A histidine stands out from one helix of the target, a DnaB-like dsDNA helicase, offering a ring that can both pack and hydrogen-bond. Beside it lies a patch of aromatic and aliphatic side chains with a charged rim. A 92-residue minibinder covers this site with its fourth helix and the end of its fifth. All structures and binding outcomes here are computed, not measured.

Target sequence: MRNVQMEMNVAKQRRKLTQLCAEAPPGHQGYIEHLIRLFDRECEAGRPTPAKEFIPMYHEEFGL

Starting binder, the first baseline: RKRRFFGFLSDEPERFIRLLEEYAETGDASAITESLSTRDLFKLIYLYHKFKHRYLRMKASGGSSEEERERLRRMEEIYRIFEDLIDEILEQ

Predicted complex (target, then binder):
Amino acid sequence: MRNVQMEMNVAKQRRKLTQLCAEAPPGHQGYIEHLIRLFDRECEAGRPTPAKEFIPMYHEEFGL
Amino acid sequence: RKRRFFGFLSDEPERFIRLLEEYAETGDASAITESLSTRDLFKLIYLYHKFKHRYLRMKASGGSSEEERERLRRMEEIYRIFEDLIDEILEQ
């Protein structure tokens, strides 16, 4: 049960990242695409779900 | 006197500048990134794209002075080293 809920949360966060990429200003899409690749690598490695950190860090760095 | 080769990154955490310097010397991305947290990798990728954007803007402006051309050449070399590192990190 918890593993399924964690997997659903990861998928939800990944969807937020892809939406962020689609809405990003010109020139930011390559960066967010790299973030998505990093997110996938970290999730496959079993490390903590980083999407909770990625989206706020992106907003902080770009003043959004 | 080239201690400042990566000086274009001087406004960034010194740790990431040193990592890029080490990569430029060794060519070994795995040894460099092995100790980096996910947050560190995020910041490294952010730094790469920030520098890439700066470089591309300067290249497009077409500055004509010898100082500007030399600066552009150094930025291009840093950009390619940095790009190689990022590509290697994300390859897996």
């Amino acid at each position: 049960m918890r593993n399924v809920q964690m997997e659903m949360n990861v998928a939800k966060q990944r969807r937020k990242l892809t939406q962020l990429c689609a809405e990003a200003p010109p020139g930011h899409q390559g960066y967010i695409e790299h973030l998505i690749r990093l997110f996938d690598r970290e999730c496959e490695a079993g490390r903590p779900t980083p999407a909770k950190e990625f989206i706020p860090m992106y907003h902080e760095e770009f003043g959004l | 006197r080239k201690r400042r080769f990566f000086g274009f990154l001087s406004d960034e955490p010194e740790r990431f500048i040193r990592l890029l310097e080490e990569y430029a010397e060794t060519g070994d991305a795995s040894a460099i990134t092995e100790s980096l947290s996910t947050r560190d990798l995020f910041k490294l990728i952010y730094l790469y794209h920030k520098f890439k954007h700066r470089y591309l803007r300067m290249k497009a402006s077409g500055g004509s002075s010898e100082e500007e051309r030399e600066r552009l050449r150094r930025m291009e070399e840093i950009y390619r080293i940095f790009e190689d590192l990022i590509d290697e990190i994300l390859e897996q």

The first design is His49Gly. The binder's His49, on helix 4, lies against target Gly30, Tyr31 and His34 and hydrogen-bonds to His34. Predicted affinity decreases sharply, and the binder can no longer be placed reliably. Glycine probably costs both the ring's contacts and some helix stability.

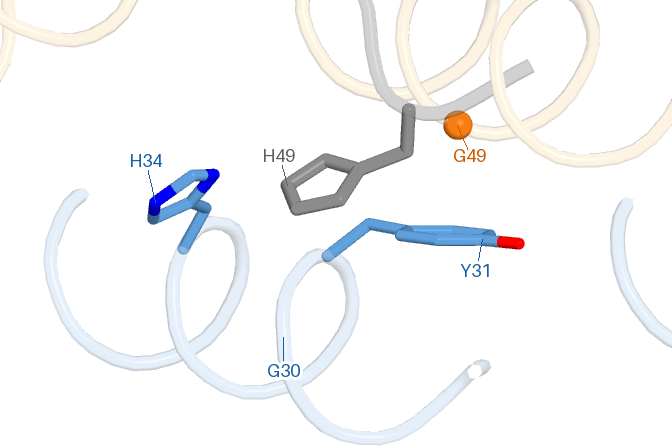
His49Gly, with the old side chain in gray, the new residue in orange, and target Gly30, Tyr31 and His34 in blue. Only one of the repeated predictions is pictured each time, with dashes for its possible hydrogen bonds; a bond that most other predictions lack is treated as absent in the text.

Tyr48Phe removes the hydroxyl from a neighboring ring that only grazes target His34. The mutation is predicted to strengthen binding and enters the baseline. Phe48 now rests against His34, suggesting that the less polar ring settles there more easily.

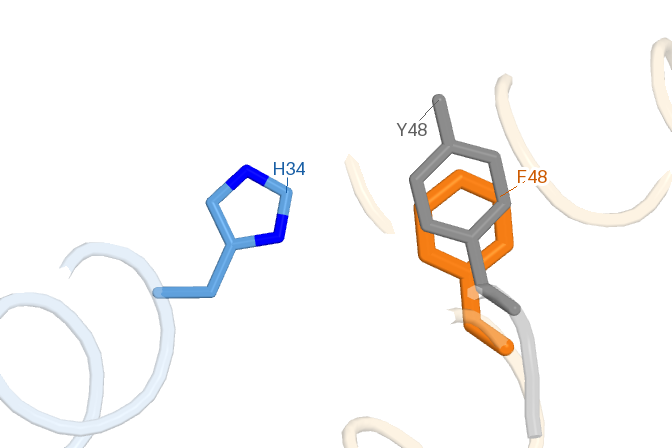
Tyr48Phe beside target His34.

Phe42Ala/Ser61Ala alters helix 4 twice. Phe42 contacts target Leu35, Leu38, Phe39, Thr49 and Phe54, whereas Ser61 has no lasting partner. Predicted affinity increases, and both mutations are kept. Ala42 only brushes the patch, but binder Thr38 gains packing against target Leu38 and Phe54, and binder Arg39 trades a salt bridge to target Glu53 for contact with Met57. Removing the bulky ring may let the helix seat better, although neither mutation is tested alone.

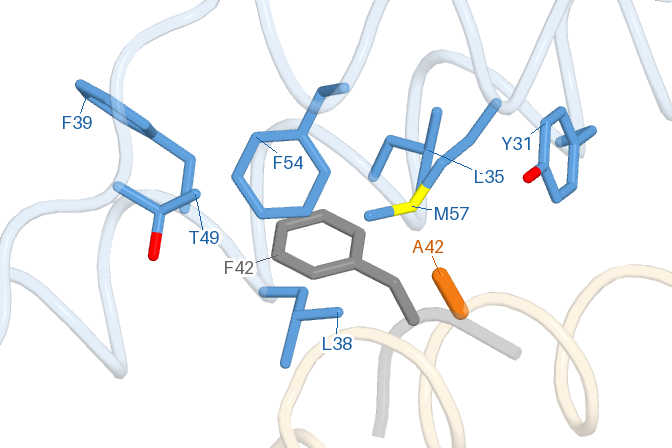
Phe42Ala among target Leu35, Leu38, Phe54 and Met57.

In Tyr46Gln/Leu90Asp, the helix 4 tyrosine touches target Tyr31, Glu61 and Phe62 and hydrogen-bonds to the Glu61 backbone, while the helix 5 leucine touches target His34, Arg37 and Leu38. The pair is predicted to weaken binding greatly, leaving no dependable model of the complex. A charge in the leucine's partly nonpolar niche is a plausible cause, though glutamine may contribute.

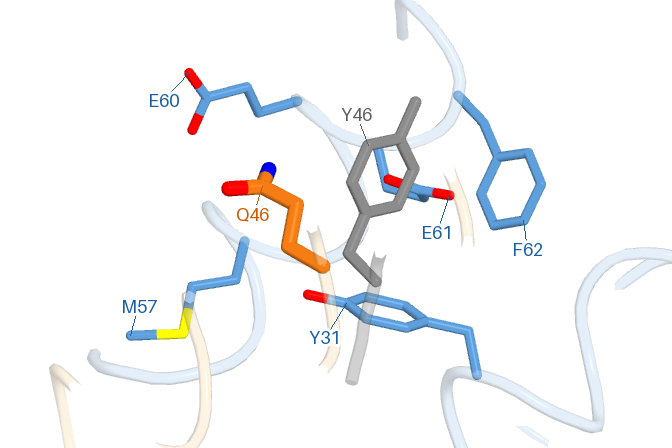
Tyr46Gln near target Tyr31, Glu61 and Phe62.

Arg39His/Tyr46Asn changes the same tyrosine and a helix 4 arginine that meets target Met57 and forms a salt bridge with Glu60. Predicted affinity decreases. His39 keeps Met57 but loses the bridge; Asn46 keeps Tyr31 and Glu61 but loses Phe62 and the hydrogen bond. The missing charge pair could be responsible, as could asparagine's poor fit to a helix.

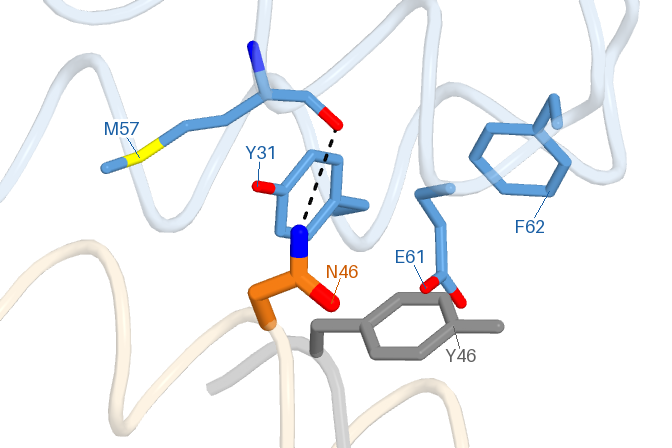
Tyr46Asn with target Tyr31, Met57, Glu61 and Phe62.

Ala42Val/Ile89Tyr enlarges the alanine, which lightly touches target Tyr31, Leu35, Leu38 and Met57, and a helix 5 residue with a backbone hydrogen bond to target Arg41. Predicted affinity falls steeply. Yet Val42 packs against target Leu35, Phe54 and Met57, and Tyr89 adds packing and another hydrogen bond at Arg41. Binder Thr38 loses target Leu38, but the contacts hardly explain so large a drop.

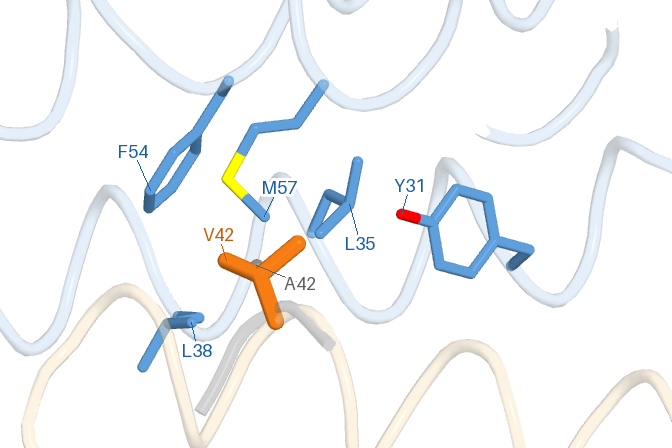
Ala42Val facing target Leu35, Phe54 and Met57.

Ile45Leu/Arg71Ile pairs a helix 4 residue lying on target Tyr31 and His34 with a helix 5 residue outside the interface. Predicted affinity is essentially unchanged, so the baseline stays. Leu45 keeps both partners and also reaches target Leu38, suggesting that a similar aliphatic side chain serves equally well.

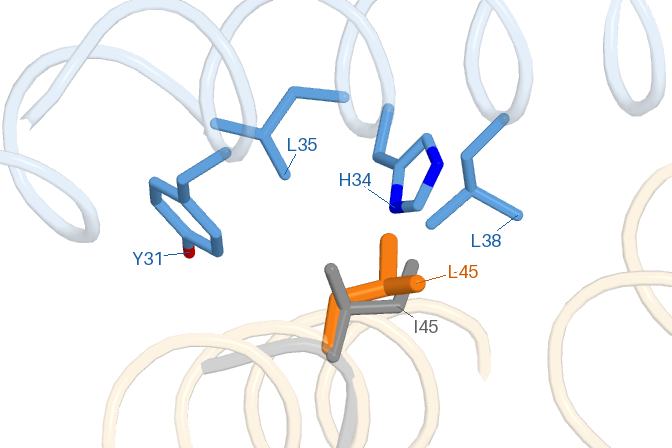
Ile45Leu against target Tyr31, His34 and Leu38.

Lys43His/Leu90Gln replaces a helix 4 lysine, salt-bridged to target Glu61, and the leucine on target His34, Arg37 and Leu38. Binding is predicted to weaken markedly. His43 holds Glu61 by packing and a hydrogen bond instead, Gln90 loses Leu38, and binder Phe48 leaves His34. Reduced nonpolar packing, the lost charge pair, or both may account for this.

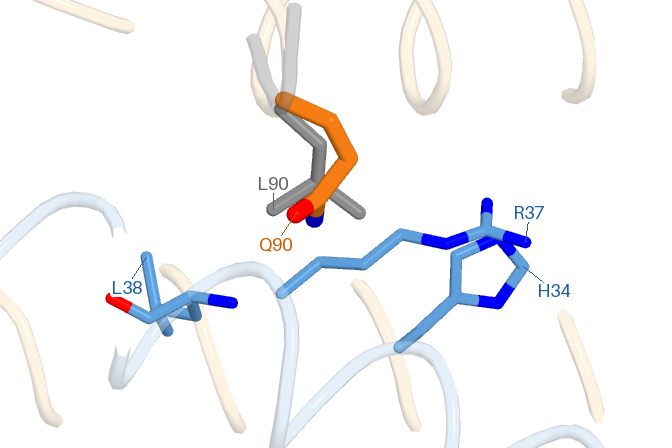
Leu90Gln beside target His34, Arg37 and Leu38.

Ala42Leu/Leu90Tyr adds bulk at the alanine skimming the hydrophobic patch and at that same leucine. Predicted affinity decreases greatly, and no trustworthy binding arrangement emerges. Crowding at either position is a possible cause.

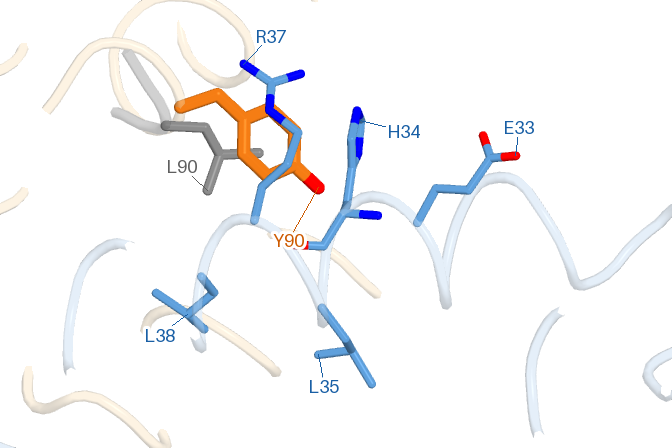
Leu90Tyr overlaid on the baseline pose, with target His34, Arg37 and Leu38.

Ile45Tyr/His49Leu changes successive turns of helix 4. Both old residues contact target Tyr31 and His34, and His49 hydrogen-bonds to His34 and the Gly30 backbone. This design is predicted to weaken binding severely, and its placement becomes uncertain. Leucine, like glycine, cannot supply the histidine's side-chain hydrogen bonds, and tyrosine may be too large for position 45.

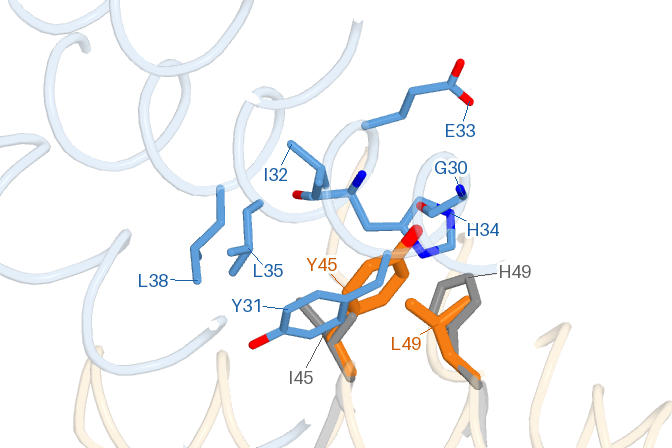
Ile45Tyr/His49Leu overlaid on the baseline pose, with target Gly30, Tyr31 and His34.

Phe48Leu/Asp87Pro replaces the ring on target His34 and a helix 5 aspartate just within reach of target Arg37. A large decrease in predicted affinity follows. Neither new residue holds a contact, and binder Ile45 loses His34. Leucine may lack the ring's reach, while proline may distort the helix just before Leu90.

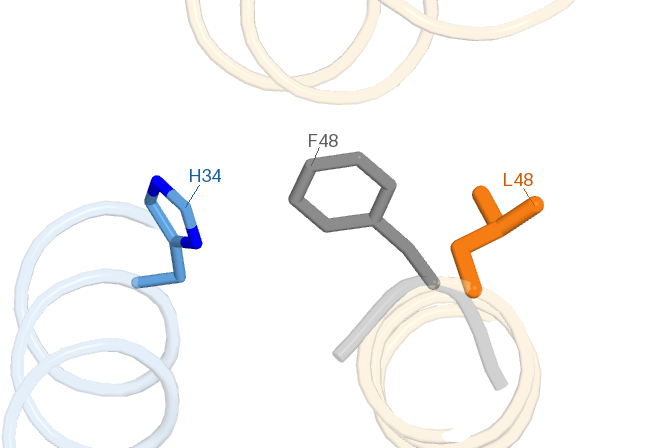
Phe48Leu near target His34.

Tyr46Ala/Asp87Glu revisits that aspartate and the tyrosine on target Tyr31, Glu61 and Phe62. Predicted affinity increases, making this the baseline. Ala46 still meets Tyr31 and Glu61, Glu87 forms a salt bridge with target Arg37, and the backbone of binder Ala42 gains a hydrogen bond to Tyr31. Glutamate's extra length probably allows the bridge, and small, helix-favoring alanine may suit position 46 better than the amides do. Their separate contributions are unknown.

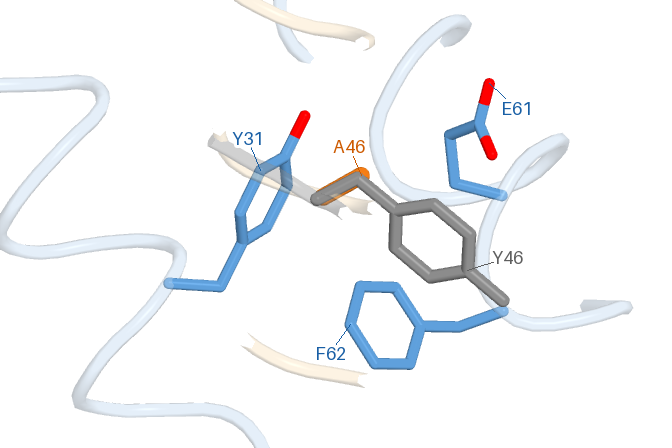
Tyr46Ala facing target Tyr31, Glu61 and Phe62.

In Ala42Ile/Lys50Leu, the alanine has that hydrogen bond and touches target Met57, and the helix 4 lysine forms a salt bridge with target Glu61. The mutations are predicted to weaken binding. The binder shifts, Ile42 meets target Glu53 and Phe54 instead, and Leu50 merely grazes target Phe62. The branched side chain may displace the helix, and losing the bridge may add to the cost.

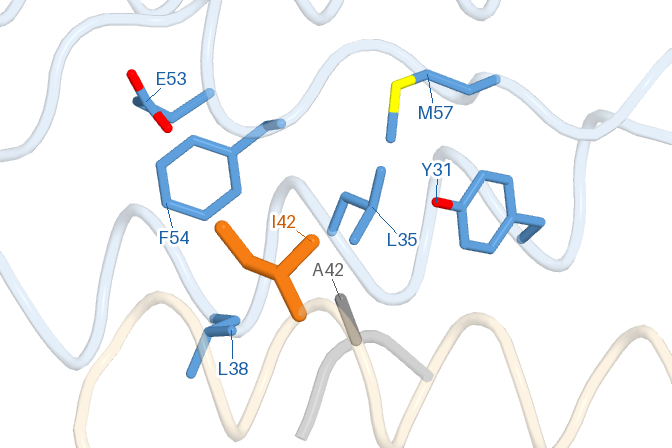
Ala42Ile among target Tyr31, Glu53, Phe54 and Met57.

Glu91Ser shortens a helix 5 residue in marginal contact with target Arg37. Predicted affinity holds about steady, and the mutation is not retained. Serine's contact is equally faint, so this charge appears to matter little.

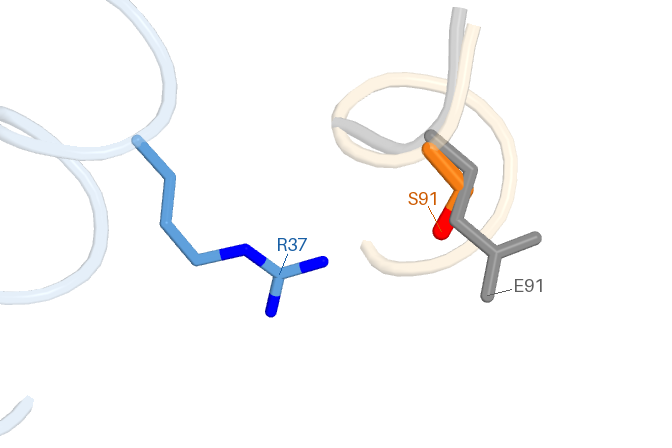
Glu91Ser near target Arg37.

Ser30Arg/Glu66Pro changes residues on helices 3 and 5 with no persistent target contact. Predicted binding is about the same, and the baseline stands. Neither replacement engages the target, which probably explains the tolerance.

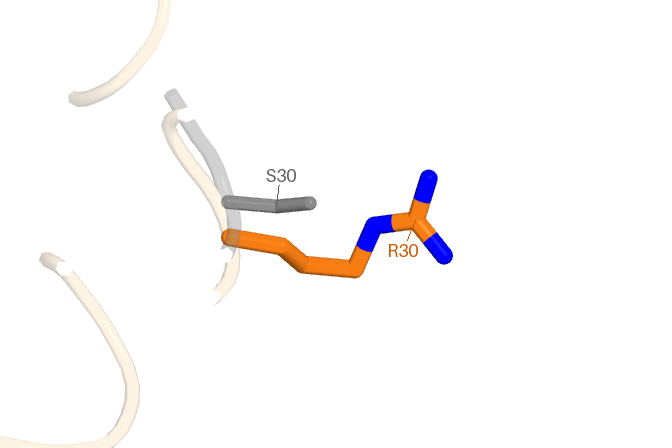
Ser30Arg, with no target residue close enough to draw.

Ile86Val trims a helix 5 side chain that brushes target His34. Predicted affinity scarcely moves, and the baseline is kept. Valine makes the same light contact, and binder Phe48 loses its packing on His34 without evident cost.

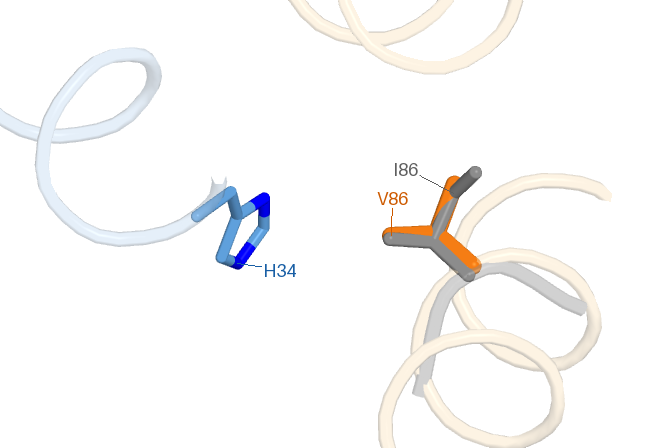
Ile86Val beside target His34.

The best design is Phe42Ala/Tyr46Ala/Tyr48Phe/Ser61Ala/Asp87Glu. Its interface is confidently modelled, and it is predicted to bind far more strongly than the starting binder.

Final sequence: RKRRFFGFLSDEPERFIRLLEEYAETGDASAITESLSTRDLAKLIALFHKFKHRYLRMKAAGGSSEEERERLRRMEEIYRIFEDLIEEILEQ

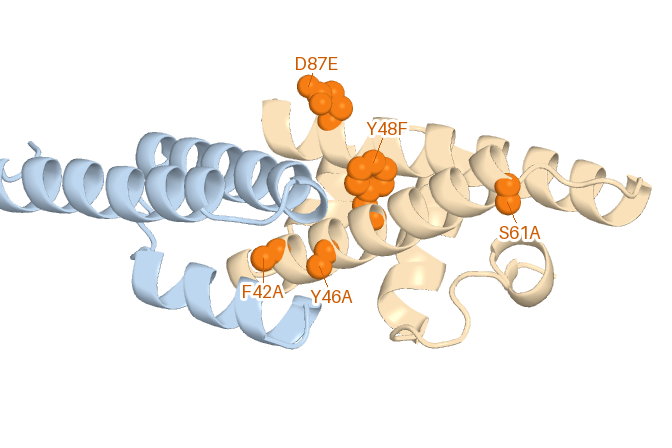
The final complex, with the target in pale blue, the binder in pale orange, and mutated side chains as orange spheres.

The predictions favor a binder that surrounds target Tyr31, His34 and Leu38 with a hydrogen-bonding histidine at position 49, phenylalanine at 48, isoleucine or leucine at 45, and leucine at 90. They favor alanine at 42 and 46, where helix 4 passes close to the target, though both arrive in paired mutations. Binder Thr38, Arg39 and Leu41 extend the packing. At the rim, binder Lys50 and Glu87 pair with target Glu61 and Arg37, respectively, and position 89 makes a backbone hydrogen bond to target Arg41.

Predicted affinity is lower in designs that replace His49, enlarge Ala42, or put tyrosine at 45, an amide at 46, proline at 87, or a polar or aromatic residue at 90. Most of these warnings also rest on paired mutations, but together they point to a compact, largely nonpolar face on intact helices, edged with complementary charges.